The target is an (S)-ureidoglycine aminohydrolase cupin domain-containing protein from unclassified Elusimicrobiota.

Target sequence: MEIKVIKADKALVKELGMDSWPVWESPVTEFDWHYDDNETCLFLEGSVTVKNGASETAIEAGDIAVFPKGLACRWQVHKAVKKHYFFGPVAEKLAAR

Starting minibinder sequence: GEQEETEEELERIVQVAIELAQLLKEDGNDPEIKRALIRLIRRLREAGYMTEEVRELVNAFAP

A model of the two together, with the target as the first chain:
Amino acid sequence: MEIKVIKADKALVKELGMDSWPVWESPVTEFDWHYDDNETCLFLEGSVTVKNGASETAIEAGDIAVFPKGLACRWQVHKAVKKHYFFGPVAEKLAAR
Amino acid sequence: GEQEETEEELERIVQVAIELAQLLKEDGNDPEIKRALIRLIRRLREAGYMTEEVRELVNAFAP
């Protein structure tokens, strides 16, 4: 399973209404997680490394990240995170990129 | 493995998970409380006890 990371584009963020999505925050920390649904995120602040098996994905402020349903991973938060999030079907424009 | 949980035991796990989530909301992101909550969510998932209430809890907490 693969985490998709792309650079946020102001027009795309506005088109998808990402800035109206609820906000999640975390201090520097580390934990395991399992995604029960797809989650699309717009990272506003912070940086993380997400490990799934042998793969590592770096995500930082200014990124859009898509976490697929069924993903089992370990989060390492390096700088306190603030992000918008959405659970459910991945927007077609994000899936195409 | 663990003995199969009864519905009563699963409901008790849900109540504890709600209490832990409330503590995290009030006291930031205590890593021990966060790990305990993640473990309880895993137990509920493995038991097939992902009710609407549990899913709402998970979505409000999920990274």

All the structures and binding effects described here are computed, and none has been measured.

## Mutant 1: Pro63Val

Pro63Val is predicted to bind more weakly than the starting design. The binder's C-terminal proline lies against the target's Trp24, Phe31, Trp33 and Trp75, and its backbone hydrogen-bonds to the target's Tyr35 and Lys83. The mutant cannot be placed reliably, but proline's compact, rigid ring may suit this aromatic cluster better than a branched side chain.

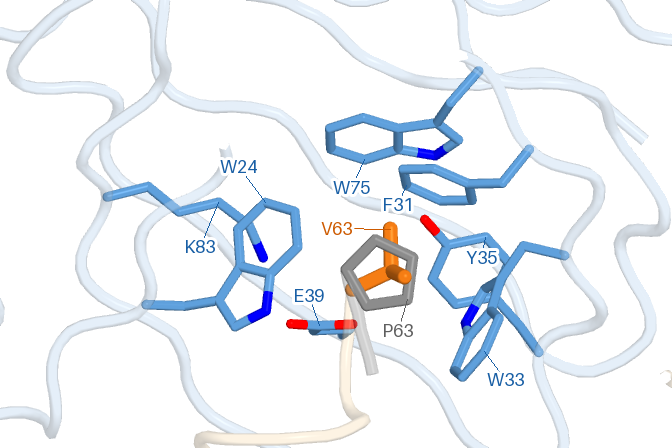
Pro63Val beside the target's Trp24, Phe31, Trp33 and Trp75, with the old side chain gray, the new one orange and target residues blue. In every panel, a dashed line is a polar contact in that particular model; the description keeps to bonds found in a majority of the models.

## Mutant 2: Pro63Phe

With Pro63Phe, the modelled interaction also gets weaker. Phenylalanine might seem a natural partner for the target's tryptophans, yet no dependable binding mode emerges. Proline's shape and constrained backbone probably matter more here than hydrophobicity alone.

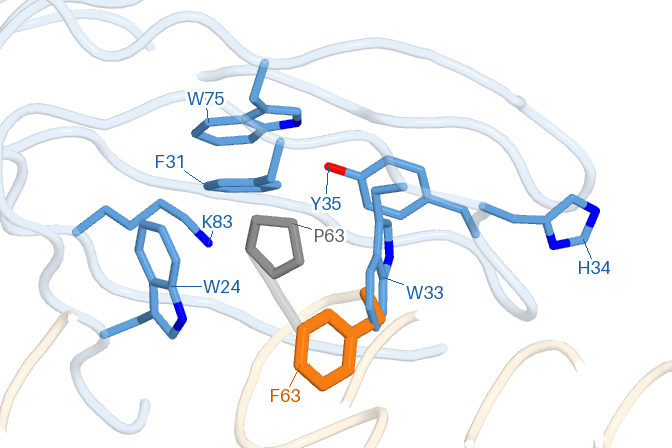
Pro63Phe laid onto the earlier design's pose, near the target's Trp24, Phe31, Trp33 and Trp75.

## Mutant 3: Arg45Lys

Arg45Lys leaves predicted binding about the same. Arg45, in the binder's second helix, rests against the target's His34 and forms a salt bridge with its Asp36. Lysine keeps the positive charge, though the mutant's placement is too uncertain to say whether the bridge survives. Arginine stays.

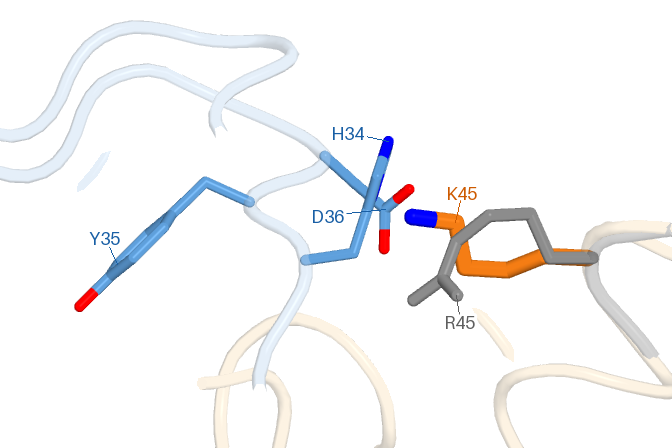
Arg45Lys laid onto the earlier design's pose, beside the target's His34, Tyr35 and Asp36.

## Mutant 4: Ala62Trp

Ala62Trp is expected to be a weaker binder. Ala62, in the binder's short tail, makes a backbone hydrogen bond to the target's Trp24 and sits against its Trp33 and Phe87. The mutant's position is unresolved, but an indole plausibly needs more room than these rings leave.

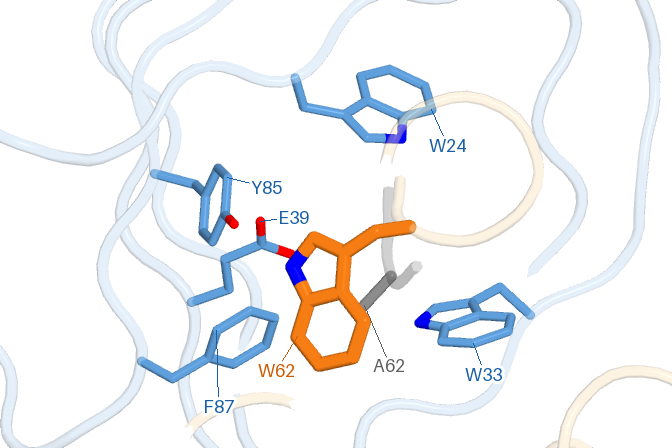
Ala62Trp among the target's Trp24, Trp33, Tyr85 and Phe87.

## Mutant 5: Ile38Val

With Ile38Val, the modelled interaction is essentially unchanged. Ile38 projects from the binder's second helix onto the target's Phe31 and Trp33. Valine is similarly nonpolar and one carbon smaller, but without a trustworthy model of the complex its fit cannot be judged. The starting design remains the running best.

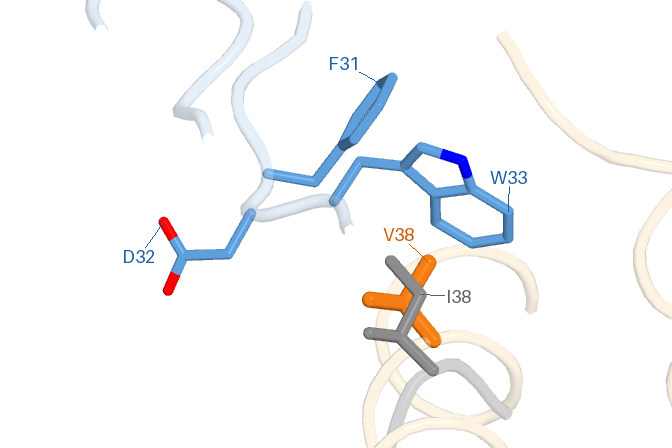
Ile38Val beside the target's Phe31, Asp32 and Trp33.

## Mutant 6: Phe61His

Phe61His is predicted to bind much more tightly and becomes the running best. Phe61, at the end of the binder's third helix, touches the target's Trp33 and makes a backbone hydrogen bond to its Trp24. Histidine keeps the bond and gives up the Trp33 contact.

The rest of the interface shifts too. The binder's Pro31 gains a backbone hydrogen bond to the target's Thr29, and the binder's Lys34 reaches the target's Trp24 and Ser26. Meanwhile, the binder's Arg45, Val58 and Asn59 lose contact with the target's His34, Trp33 and Phe87, respectively. Histidine makes no new contact itself, so the smaller, more polar ring may help by letting the binder settle differently.

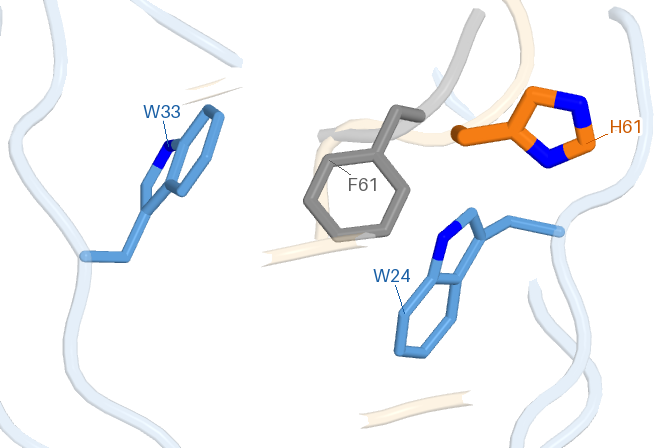
Phe61His beside the target's Trp24 and Trp33.

## Mutant 7: Ala62Gly

Ala62Gly is predicted to bind about as tightly as the running best. Glycine keeps the backbone hydrogen bond to the target's Trp24 but loses alanine's contact with Trp33. The binder's Val58 and Asn59 return to the target's Trp33 and Phe87, while its Pro31 loses the bond to the target's Thr29. The methyl group seems dispensable, but alanine is retained.

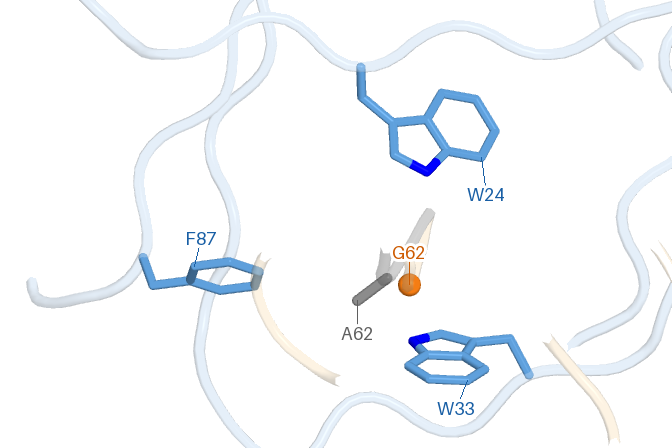
Ala62Gly beside the target's Trp24, Trp33 and Phe87.

## Mutant 8: Ile38Tyr

The modelled interaction gets weaker with Ile38Tyr. Tyrosine meets the target's Phe31 and Trp33 just as isoleucine does, but its neighbours rearrange. The binder's Arg42 and Arg45 leave the target's Trp33, and its Lys34 leaves the target's Trp24. Gains elsewhere, including a salt bridge from the binder's Arg42 to the target's Asp32, do not compensate. The larger ring may hold the helix away from the tryptophans.

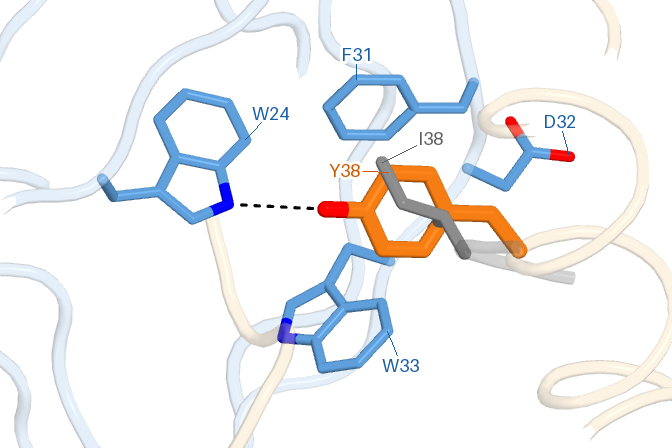
Ile38Tyr beside the target's Trp24, Phe31, Asp32 and Trp33.

## Mutant 9: Ile38Val

Ile38Val, now made alongside His61, is expected to be a much weaker binder than the running best. Valine still reaches the target's Phe31 and Trp33. The binder's Arg42 loses the target's Trp33, and its Asn59 regains the target's Phe87, differences too modest to explain the drop. Since the same change was neutral earlier, isoleucine's exact size may matter only in the arrangement that comes with His61.

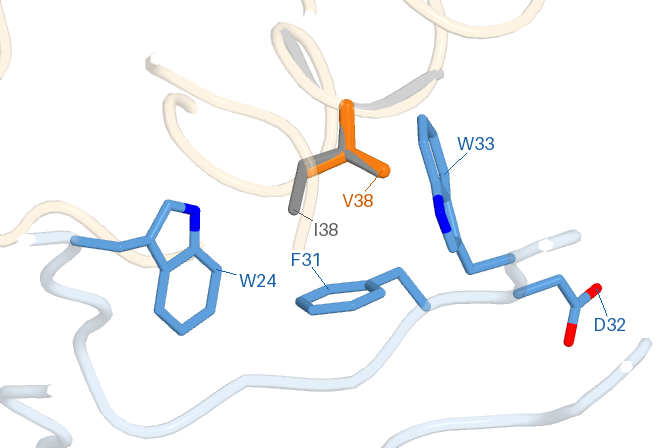
Ile38Val near the target's Trp24, Phe31, Asp32 and Trp33.

## Mutant 10: Pro63Ser

Pro63Ser is predicted to bind much more weakly. In the running best, proline still nestles among the target's Trp24, Phe31, Trp33 and Trp75, whereas the serine mutant finds no convincing orientation. Serine is small, polar and more flexible. Taken with valine and phenylalanine, it suggests a preference for the proline ring itself.

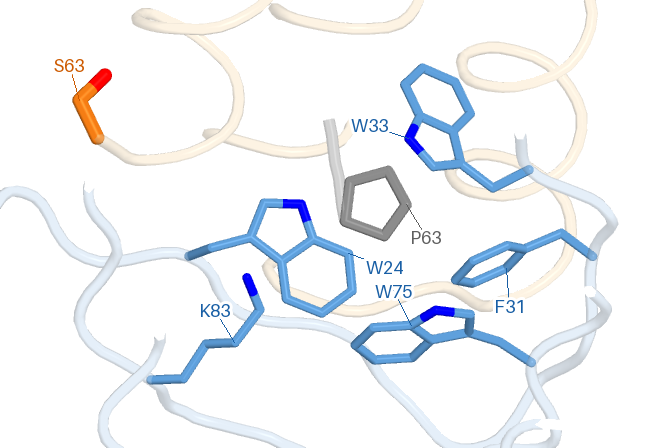
Pro63Ser laid onto the earlier design's pose, among the target's Trp24, Phe31, Trp33 and Trp75.

## Mutant 11: Arg35His

With Arg35His, the modelled interaction gets much weaker. Arg35, in the binder's second helix, lies along the target's Glu30 and hydrogen-bonds to its backbone, despite the nearby positive charge of the target's Arg74. Histidine should ease that repulsion, but it may lack the reach to make the bond. The mutant's docking is too uncertain to confirm this.

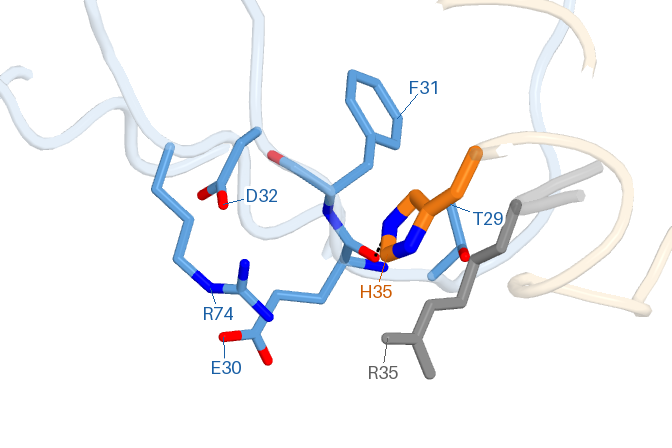
Arg35His near the target's Thr29, Glu30, Phe31 and Arg74.

## Mutant 12: Ala62Val

Ala62Val is expected to be a much weaker binder, and no reliable complex is obtained. Alanine sits against the target's Trp33 while its backbone bonds to Trp24. A side chain that branches so close to the backbone could crowd that bond or restrict the shape of the tail.

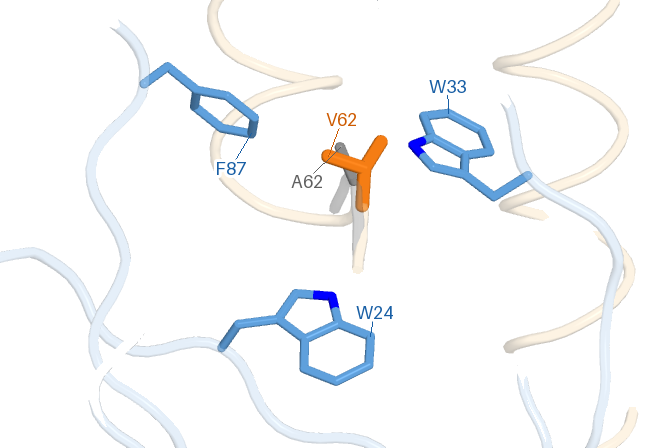
Ala62Val beside the target's Trp24, Trp33 and Phe87.

## Mutant 13: Ala62His

Ala62His is likewise predicted to bind much more weakly. Its placement is doubtful, so the fate of alanine's contacts with the target's Trp24 and Trp33 is unknown. Tryptophan, valine and histidine differ in chemistry, yet all fare worse while glycine is tolerated, which points to a size limit.

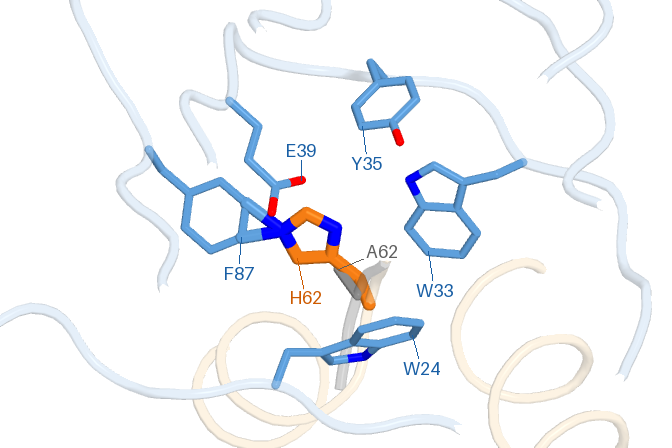
Ala62His near the target's Trp24, Trp33, Tyr35 and Phe87.

## Mutant 14: Arg35Ile/Arg42Ile/Ala60Lys

Arg35Ile/Arg42Ile/Ala60Lys makes the modelled interaction much weaker. Ile35 trades arginine's hydrogen bond at the target's Glu30 for contact with Pro27 and Thr29. Ile42, further along the second helix, keeps the target's Trp33 but loses Asp32. Lys60, in the third helix, only grazes the target's Trp24 and Tyr85, as alanine does.

Among other shifts, the binder's Arg45 gains a hydrogen bond to the target's His34, and its Pro31 loses the one to the target's Thr29. Removing Arg35 is a plausible cause, given Arg35His, but the three changes cannot be separated.

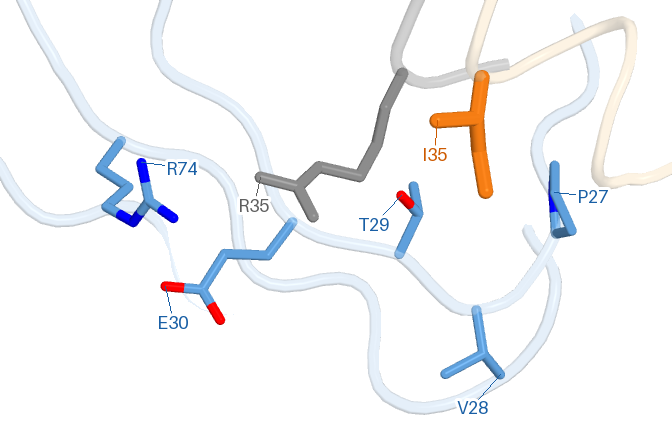
Arg35Ile near the target's Pro27, Thr29, Glu30 and Arg74.

## Mutant 15: Pro31Met

Pro31Met is predicted to bind much more weakly. Pro31 sits at the start of the binder's second helix, where its backbone hydrogen-bonds to the target's Thr29. Proline suits the first turn of a helix and may hold this end in position. The methionine mutant gives no firm geometry against which to check that idea.

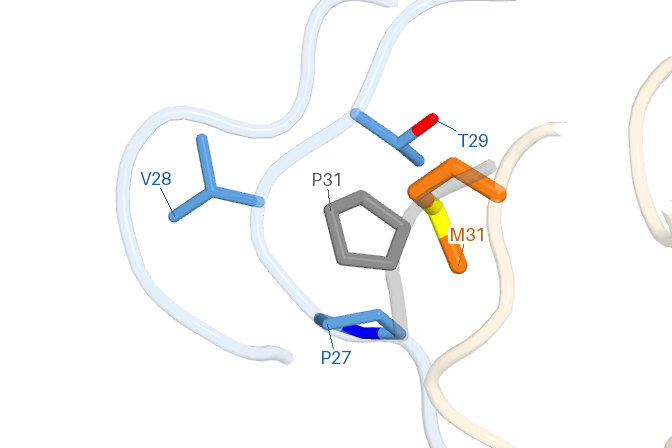
Pro31Met beside the target's Pro27, Val28 and Thr29.

## Mutant 16: Pro31Glu

Pro31Glu is also expected to be a much weaker binder, and whether it keeps the bond to the target's Thr29 cannot be determined. Charged and nonpolar replacements fare similarly, so the likelier cause is something they share, such as added length or the loss of proline's rigidity.

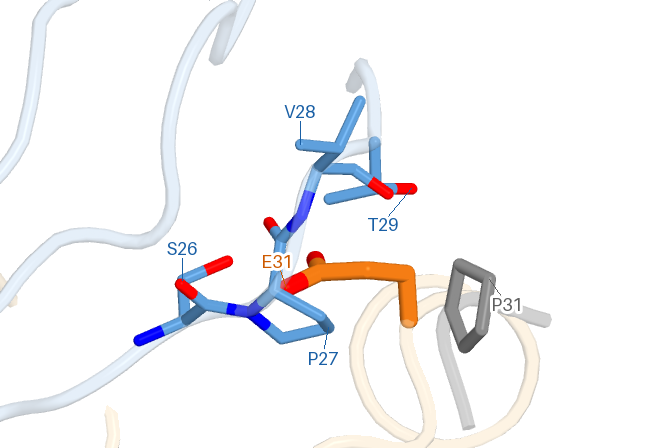
Pro31Glu laid onto the earlier design's pose, beside the target's Ser26, Pro27, Val28 and Thr29.

## Mutant 17: Arg42Val

With Arg42Val, the modelled interaction gets stronger, and this mutant becomes the running best. Arginine lies against the target's Asp32 and Trp33, while valine touches Phe31 and Trp33. A compact nonpolar group probably suits these rings better than a long charged one. The similar Arg42Ile appeared only with other changes, so it says little either way.

The start of the helix also moves. The binder's Pro31 and Arg35 now meet the target's Pro27, and Arg35 hydrogen-bonds to the backbone of the target's Val28. In exchange, the binder's Asn29, Pro31 and Lys34 lose their contacts with the target's Pro27, Thr29 and Trp24, respectively.

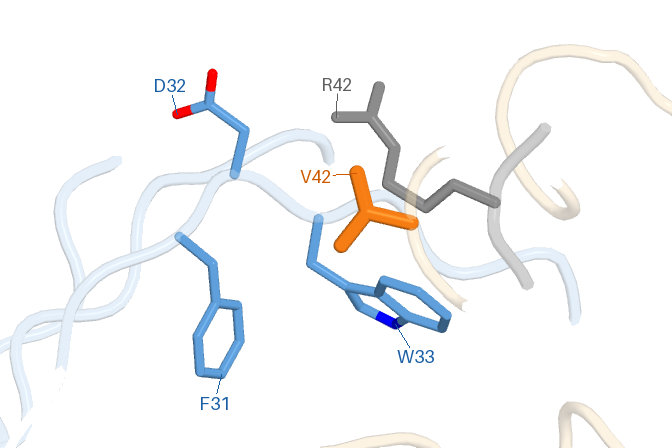
Arg42Val beside the target's Phe31, Asp32 and Trp33.

## Mutant 18: Pro31Ala/Ile38Tyr/Arg45Val

Pro31Ala/Ile38Tyr/Arg45Val is predicted to bind much more weakly, with no credible placement on the target. In the running best, Pro31 touches the target's Pro27 and Ile38 its Phe31. Arg45 lies along the target's Trp33, hydrogen-bonds to the His34 backbone and pairs with Asp36. A valine side chain can form neither polar interaction, and earlier mutants disfavor both Tyr38 and replacing Pro31, so any of these changes could contribute.

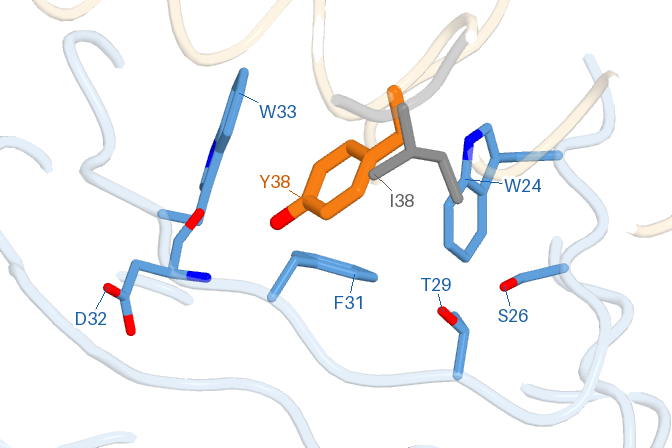
Ile38Tyr laid onto the earlier design's pose, near the target's Trp24, Phe31, Asp32 and Trp33.

## Mutant 19: Asn29Leu/Asn59Arg/Ala62Gly

Asn29Leu/Asn59Arg/Ala62Gly is expected to be a stronger binder and becomes the running best. Leu29, in the loop before the second helix, only brushes the target's Glu25, as asparagine does. Arg59, in the third helix, keeps the contact with the target's Phe87 and adds a salt bridge to its Asp37. Gly62 retains the backbone bond to the target's Trp24 but no longer touches Trp33. The salt bridge is an appealing explanation, particularly as Ala62Gly alone was neutral in an earlier background, but no mutant isolates it.

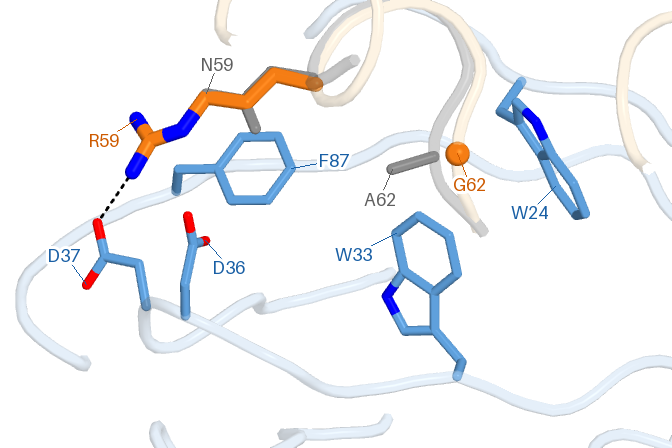
Asn59Arg and Ala62Gly near the target's Trp24, Trp33, Asp37 and Phe87.

## The final design

The best design overall carries Asn29Leu/Arg42Val/Asn59Arg/Phe61His/Ala62Gly. It is predicted to bind much more tightly than the starting design, and its interface is modelled with confidence.

Final sequence: GEQEETEEELERIVQVAIELAQLLKEDGLDPEIKRALIRLIVRLREAGYMTEEVRELVRAHGP

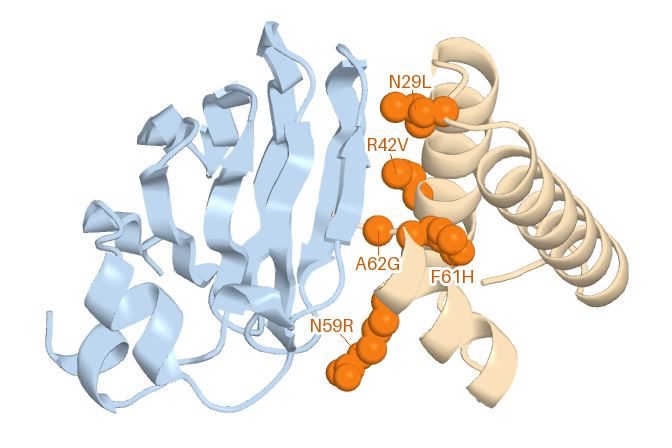
The whole final complex, with the target pale blue, the binder pale orange and side chains that differ from the start as orange spheres.

## What this target wants from a binder

The predictions favor closely fitted nonpolar side chains over the target's aromatic strand residues. The binder's Ile38 covers the target's Trp24 and Phe31, while its Ile41, Val42 and Val58 meet the target's Trp33. In the tail, they favor Pro63 among the target's Trp24, Phe31, Trp33 and Trp75, preceded by glycine or alanine at 62 and histidine at 61, both bonding to Trp24 through their backbones. Phe61His gives the largest predicted gain, apparently indirectly.

Around this patch, the favored designs use long, positive side chains. The binder's Arg45 pairs with the target's Asp36, and its Arg59 with the target's Asp37, although neither bridge's contribution is established alone. The binder's Lys34 and Arg35 hydrogen-bond to the target's backbone at Glu25 and Val28, with the binder's Pro31 against the target's Pro27. The binder's Glu46 remains close to the target's Asp32, a possible repulsion that is untested.

The predictions argue against replacing the binder's Pro31, Pro63 or Arg35, against anything larger than alanine at 62, and against tyrosine or valine at 38 once His61 is present. Although the target's surface is rich in aromatic rings, none of the mutants that adds a large aromatic side chain is predicted to bind more tightly.